Engineer: The target is a bacterial transaldolase, with this sequence: MPSPELDRLWGRGHNITAILTLDQVGAVAQAVRNGPASVVSVFAGRIADTGLDPVPIMSEALDILATAPLAELLWASPREVLNIYQADAIGCHIITATNDIIRKLSLSGKDLADYSLETVQMFYDDADRAGYKL

The starting minibinder is: MKYKSAEARFIIDGREIARYKVSVKSLLETFKEIISLAEELLRASSYESGEIVLFRKNEEDDDYGFVIAFGITKLKGEEE

Predicted structure:
């Protein structure tokens, strides 16, 4: 049987979602301050899509939510494996990752010189297949 | 940040079907185990997709700290 904790973590309408601004976080923190355990989902990926750095915004959201001790911050819509490390570093409670991130997990910690060489090899192989000599 | 324990819970259709201890030494080691676990569990199941939720417990309290939820999916169409 699914637990209430898992239902909240998966964002299936059991949390407060579609939050993009710190004013919204403040309003939510006040609303849930004395209520049951809540997950506050901030669309950090959508913030990033507007050209703003989500890290300082998410860090300030944590500070605001500290006034509601049963509320937890969820980092929604990560775009990069880096976002998992960033969320961990600021003390974010939850991050959700999708197939795009899962497929890139094996790249975590990859040596950048090796990765560069593999990329060059791939370009060479593509050109060779097309009949060009490099 | 230091963690004393971690576990991965495999979820299908909102139901936890399995629970595994995983490494806490680094996110890199944790990711290696999560990838291997995801591949094994989806291969062994009849479902096209599932979720793995990583819970890591802080050294300083009995509560879980940073939680990571992964959506996982089998490749479609290549087997047909």
């Amino acid at each position: 049987m699914p637990s209430p904790e898992l239902d909240r973590l998966w964002g299936r309408g059991h949390n407060i979602t579609a939050i993009l601004t710190l004013d919204q976080v403040g309003a939510v923190a006040q609303a849930v301050r004395n209520g049951p355990a809540s997950v506050v989902s901030v669309f950090a990926g959508r913030i990033a899509d507007t050209g703003l750095d989500p890290v300082p915004i998410m860090s300030e959201a944590l500070d605001i939510l500290a006034t509601a001790p049963l509320a937890e911050l969820l980092w929604a819509s990560p775009r990069e494996v880096l976002n998992i490390y960033q969320a961990d570093a600021i003390g974010c409670h939850i991050i959700t990752a999708t197939n795009d991130i899962i497929r890139k997990l094996s790249l975590s910690g990859k040596d950048l010189a090796d990765y560069s060489l593999e990329t060059v090899q791939m370009f060479y192989d593509d050109a060779d297949r097309a009949g060009y000599k490099l | 940040m230091k963690y004393k324990s971690a576990e991965a819970r495999f979820i299908i259709d909102g139901r936890e079907i399995a629970r595994y201890k995983v490494s806490v030494k680094s996110l890199l080691e944790t990711f290696k185990e999560i990838i291997s676990l995801a591949e094994e569990l989806l291969r062994a199941s009849s479902y096209e997709s599932g979720e793995i939720v990583l819970f890591r417990k802080n050294e300083e309290d009995d509560d879980y700290g940073f939680v990571i939820a992964f959506g996982i999916t089998k490749l479609k169409g290549e087997e047909e």

Analyst: Every structure and effect discussed here is predicted, and none comes from a binding measurement.

Engineer: What does the swap T73N do to the binder?

Analyst: Predicted binding is essentially unchanged. T73, on the binder's fourth strand, hydrogen-bonds to target N99, while asparagine only grazes it. That bond appears dispensable, and the starting design remains the running best.

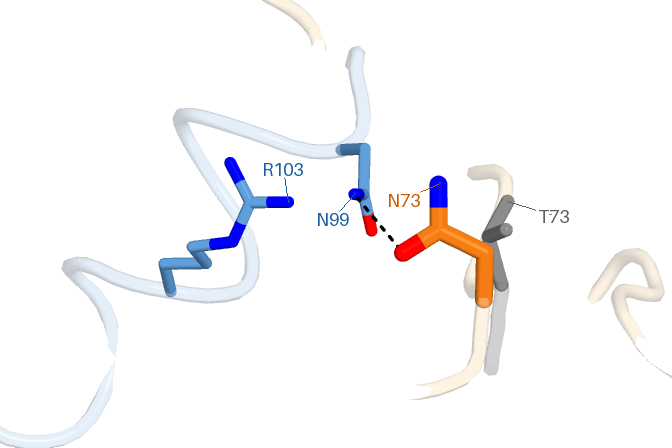
T73N near target N99 and R103, with the old side chain gray, the new one orange and target residues blue. Only one of the repeated predictions is pictured each time, with dashes for its possible hydrogen bonds; only those that persist from model to model count as bonds in the text.

Engineer: And V67I, on the same strand?

Analyst: The modelled interaction stays about level. Both residues form backbone hydrogen bonds with target H93 and I95, pairing the binder's strand with the target's. Valine and isoleucine are both β-branched and suit strands, which probably makes them interchangeable here. The swap is not kept.

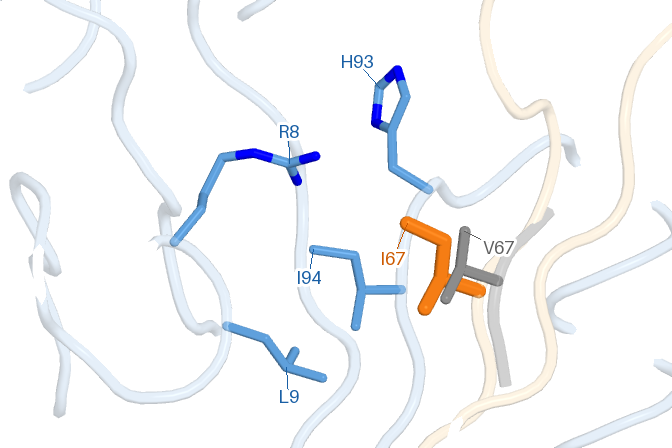
V67I with target R8, L9, H93 and I94.

Engineer: What about its neighbor, with I68G?

Analyst: Predicted affinity falls sharply. Binder I68 rests against target I95, and with glycine there is no reliable model of the complex. Glycine removes a hydrophobic side chain and loosens the backbone, either of which could undermine the strand pairing.

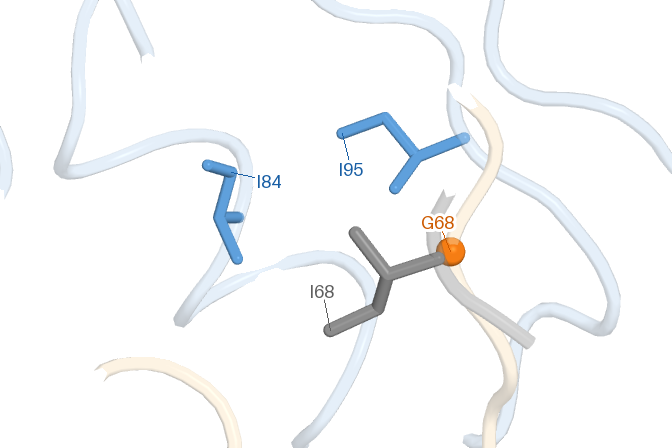
I68G with target I84 and I95.

Engineer: How does V53A fare, on the binder's third strand?

Analyst: The calculation has no real preference. Valine lies against target W10, whereas alanine only brushes target L6. The binder shifts, its I68 gaining target A87 and D88 as its F66 loses them. Such trades may offset one another, and valine stays.

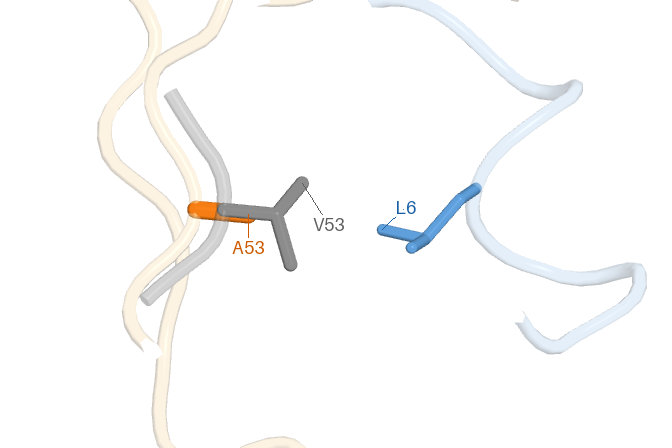
V53A near target L6, with the old binder overlaid on the new pose.

Engineer: What happens with R15F, on the second strand?

Analyst: It is expected to hurt. The arginine hardly reaches target M1, yet with phenylalanine the binder's placement becomes uncertain. So faint a contact does not explain the loss.

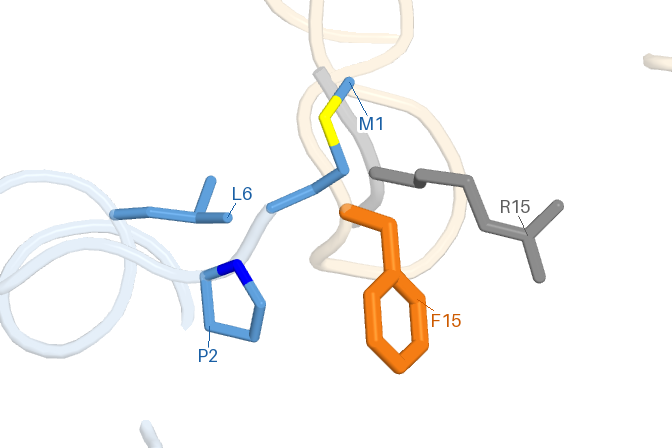
R15F with target M1, P2 and L6.

Engineer: And L28Q, in the binder's helix?

Analyst: Predicted affinity rises. Leucine and glutamine both sit against target S108, and the only other contact change is that binder F55 loses target L9. The contacts give no clear cause, though a polar amide plausibly suits a serine-bearing loop better than leucine does. L28Q joins the running best.

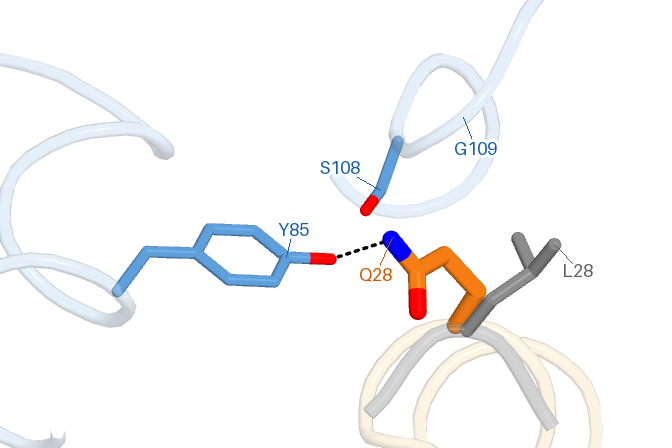
L28Q with target Y85, S108 and G109.

Engineer: What does L75M do, in the loop after the fourth strand?

Analyst: It leaves predicted binding about where it was. Leucine skims target N99 and I102, and methionine skims N99 and R103. Neither makes a substantial contact, so there is probably little at stake. Leucine stays.

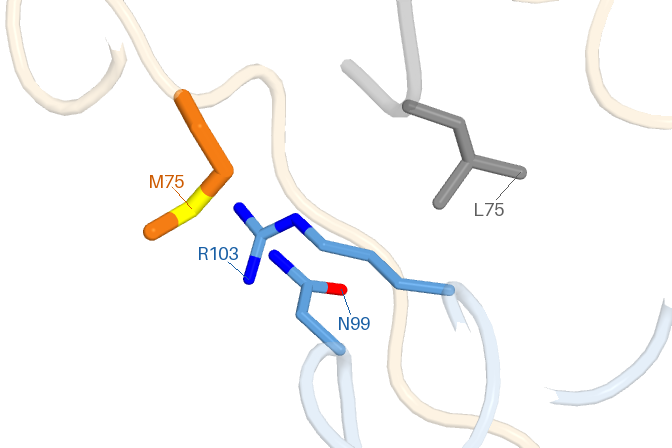
L75M near target N99 and R103, with the old binder overlaid on the new pose.

Engineer: Back in the helix, how about L27H?

Analyst: The modelled interaction gets weaker. Leucine contacts target Y85 and D88, and histidine keeps only Y85. The binder moves, its F31 loses target I84 and S108, and its R56 loses a salt bridge to target D88. A polar ring seems a poor substitute for leucine here.

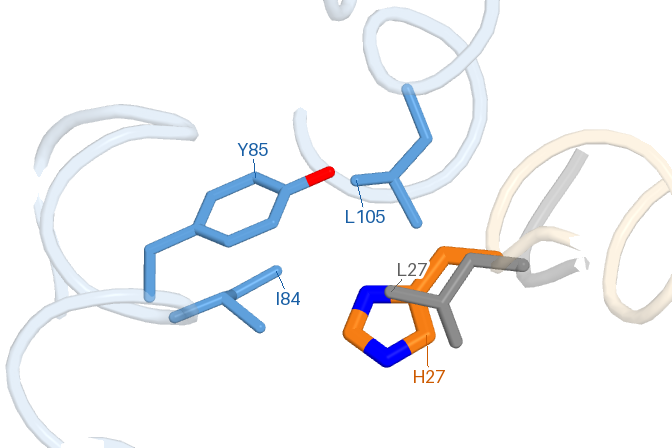
L27H near target I84, Y85 and L105, with the old binder overlaid on the new pose.

Engineer: And E80N, at the binder's C-terminus?

Analyst: Predicted affinity holds steady. Neither residue makes lasting contact with the target, so removing this charge apparently matters little. The running best still carries only L28Q.

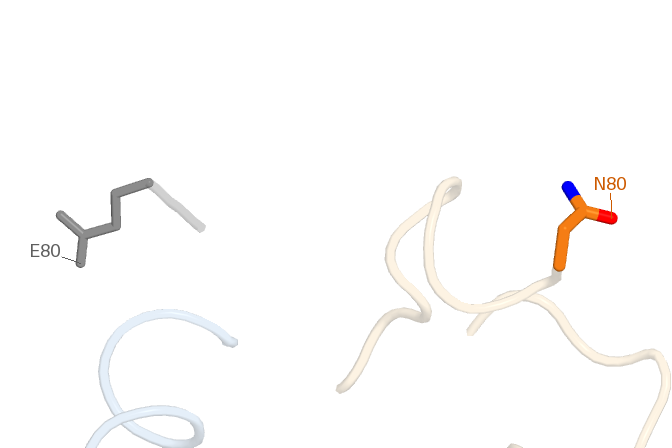
E80N, with the old binder overlaid on the new pose and no target residue close enough to draw.

Engineer: What about G71P and T73L together?

Analyst: The pair is disfavored by the calculation. Binder G71 makes backbone hydrogen bonds with target A97 and N99, while proline merely leans on target A97, T98 and I102. Leucine at 73 still touches N99 but loses threonine's hydrogen bonds. Proline, which has no backbone NH, is the likelier culprit given that T73N is tolerated, but this variant cannot separate the two.

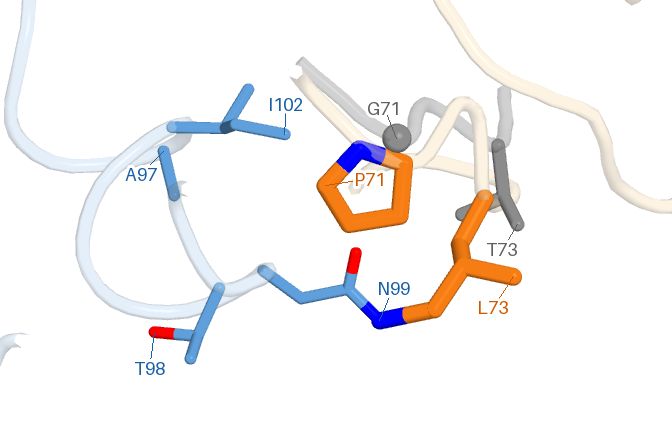
G71P and T73L with target A97, T98, N99 and I102.

Engineer: And T73V alone?

Analyst: There is no appreciable change in predicted binding. Valine keeps the backbone hydrogen bond and the contact with target N99, giving up the bond from threonine's hydroxyl, while binder L75 gains target R103. Again the hydroxyl looks optional. The swap is not carried forward.

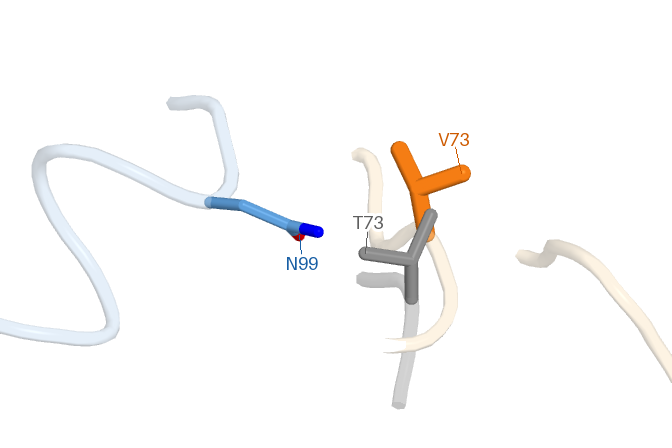
T73V with target N99.

Engineer: What does F31V do, in the helix?

Analyst: Predicted binding is improved. Phenylalanine spans target I84, Y85, L105 and S108, while valine touches only L105. The binder resettles, bringing its L27 and Q28 against target L105 and moving its I35 from target L105 and S106 to I102. The smaller side chain may let the helix seat more comfortably, despite making fewer contacts itself. The running best now carries L28Q and F31V.

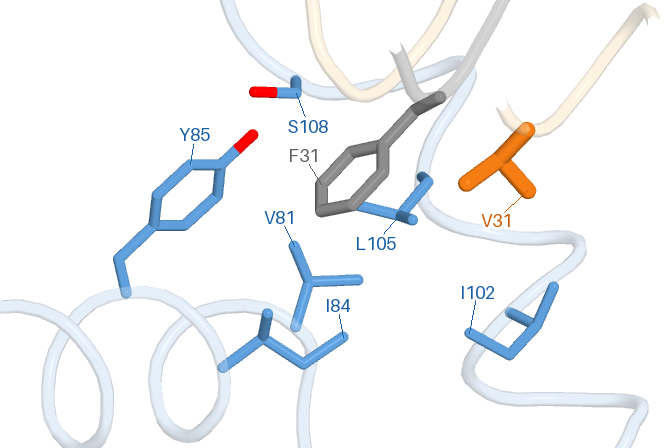
F31V with target V81, I84, Y85, I102, L105 and S108.

Engineer: On that background, how does L27D fare?

Analyst: It is expected to hurt badly. Binder L27 now nestles against target Y85 and L105, and with aspartate no dependable pose emerges. Burying a charge against those side chains would be costly. Together with L27H, this suggests the position needs a hydrophobic residue.

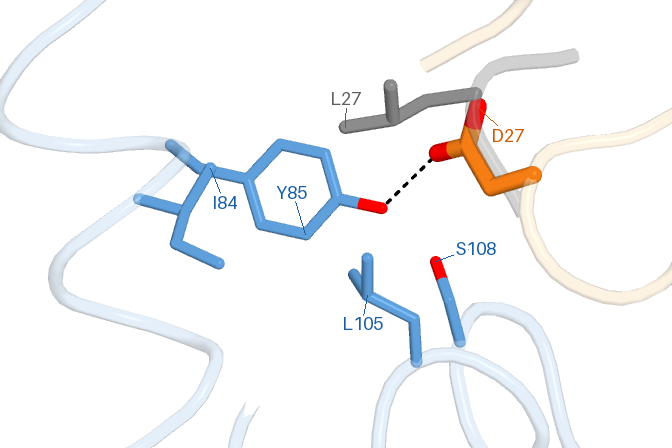
L27D with target I84, Y85, L105 and S108.

Engineer: What about G14W with I72Y?

Analyst: Predicted affinity drops steeply. Binder G14, in a loop, has no stable target contact, and binder I72 only grazes target N99 and R103. With both aromatics in place, the binding arrangement is unresolved. Tryptophan might strain a turn that needs glycine, or tyrosine might crowd its surroundings, but neither swap is isolated.

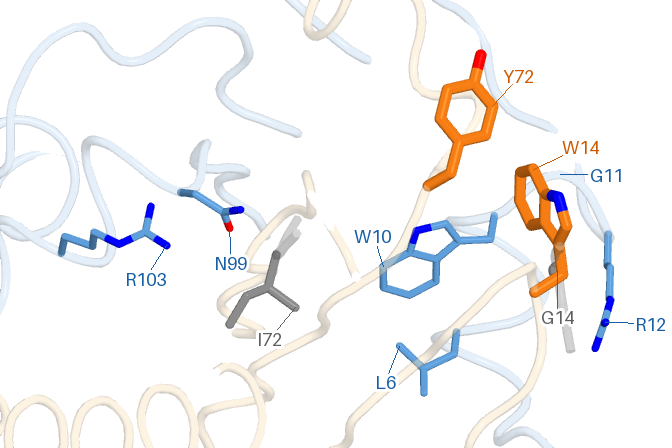
G14W and I72Y with target L6, W10, G11, R12, N99 and R103.

Engineer: And A69P, in the fourth strand?

Analyst: The calculation strongly disfavors it. Binder A69 forms backbone hydrogen bonds with target I95 and A97, and the proline variant cannot be placed with any certainty. Proline cannot donate a backbone hydrogen bond and distorts strands, so it probably breaks the pairing.

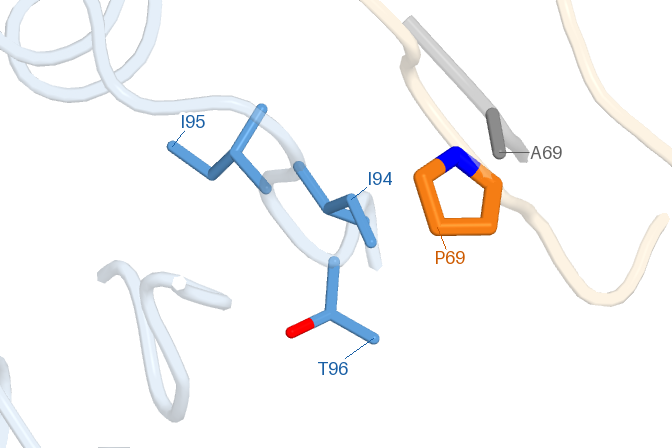
A69P with target I94, I95 and T96.

Engineer: How do Y64H and A69I do together?

Analyst: The modelled interaction gets stronger. Binder position 64, in a loop, has no persistent target contact with either residue. Isoleucine at 69 preserves the backbone bonds to target I95 and A97 and adds side-chain packing against target I94 and T96. Binder K2 and Y3 also engage target D88, through a salt bridge and a hydrogen bond respectively. A strand-friendly hydrophobic residue at 69 is a plausible cause, though its share cannot be separated from that of Y64H. Both join the running best.

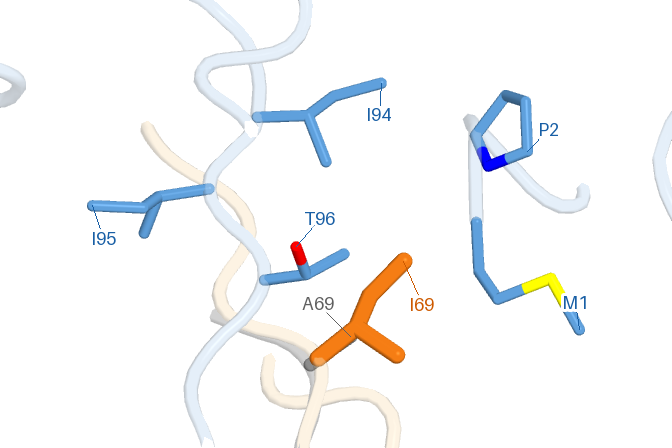
A69I with target M1, P2, I94, I95 and T96.

Engineer: What does I12V do, on the first strand?

Analyst: Predicted binding is about the same. Neither side chain has a sustained contact with the target. Binder I69 picks up target L9 without evident benefit, and isoleucine stays at 12.

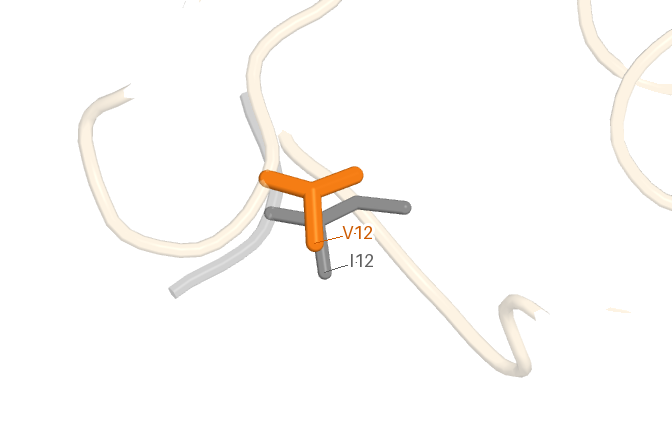
I12V, with no target residue close enough to draw.

Engineer: And E51D with V53I, on the third strand?

Analyst: Together they are expected neither to help nor to hurt. Binder E51 and V53 now only skim target W10. Aspartate brushes target S3 and isoleucine settles against target L9, while binder Q28 loses target S108. As with V53A, this edge of the interface seems tolerant. Neither swap is kept.

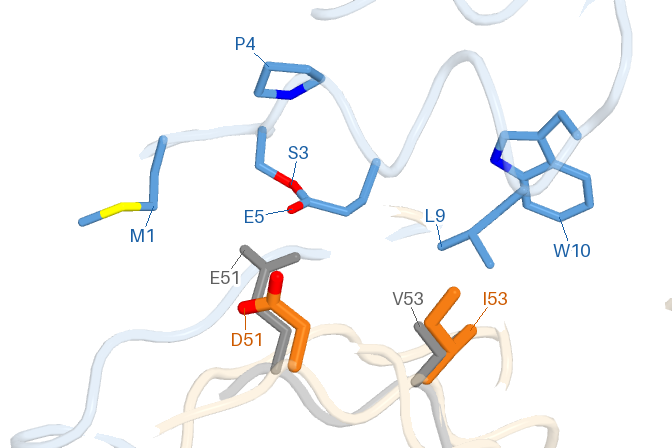
E51D and V53I with target M1, S3, P4, E5, L9 and W10.

Engineer: What happens with V67P?

Analyst: Predicted binding is greatly reduced. Binder V67 makes backbone hydrogen bonds with target H93 and I95 and lies against target I94, and proline leaves no trustworthy pose. Since isoleucine is tolerated here, the likely requirement is a regular strand backbone with its NH available.

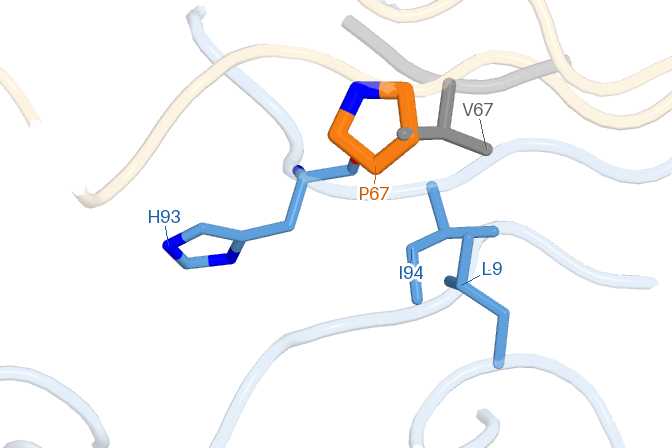
V67P with target L9, H93 and I94.

Engineer: Which design is best overall?

Analyst: The one carrying L28Q, F31V, Y64H and A69I. The calculation favors it by a wide margin over the start and models its interface with confidence. Its sequence is: MKYKSAEARFIIDGREIARYKVSVKSLQETVKEIISLAEELLRASSYESGEIVLFRKNEEDDDHGFVIIFGITKLKGEEE

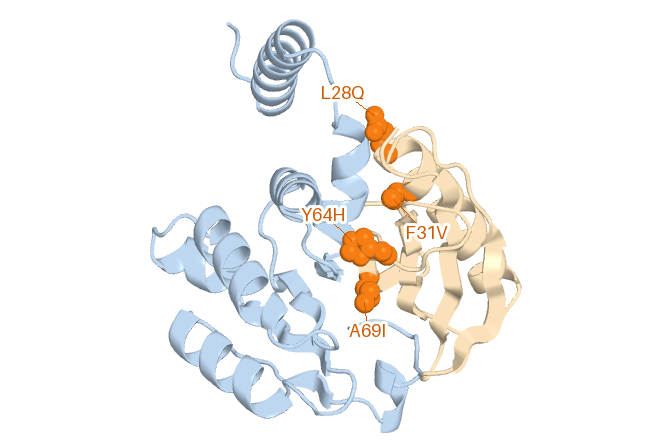
The final complex, with the target pale blue, the binder pale orange and side chains that differ from the start as orange spheres.

Engineer: So what does this target want from a binder?

Analyst: Above all, the predictions favor an intact strand paired with the target's stretch from H93 to A97. Binder positions 67 and 69 supply the backbone hydrogen bonds, with valine or isoleucine at 67 and isoleucine at 69 in the best design. Hydrophobic side chains flank the pairing: binder F66 against target I84, A87 and I95, binder I68 against target I95, and binder F70 against target I102.

On the binder's helix, they favor leucine at 27 against target Y85 and L105, a compact valine at 31 against L105, and polar glutamine at 28, which in the final model hydrogen-bonds to the backbone of target S108. Target D88 is met by binder K2, Y3 and R56, and target W10 by binder I11, though no swap tests those binder positions. Binder positions 12, 53, 73, 75 and 80 accept the single swaps tried with little predicted effect.

The predictions argue against proline in the pairing strand, glycine at 68, histidine or aspartate at 27, phenylalanine at 15, and the combination of bulky aromatics at 14 and 72.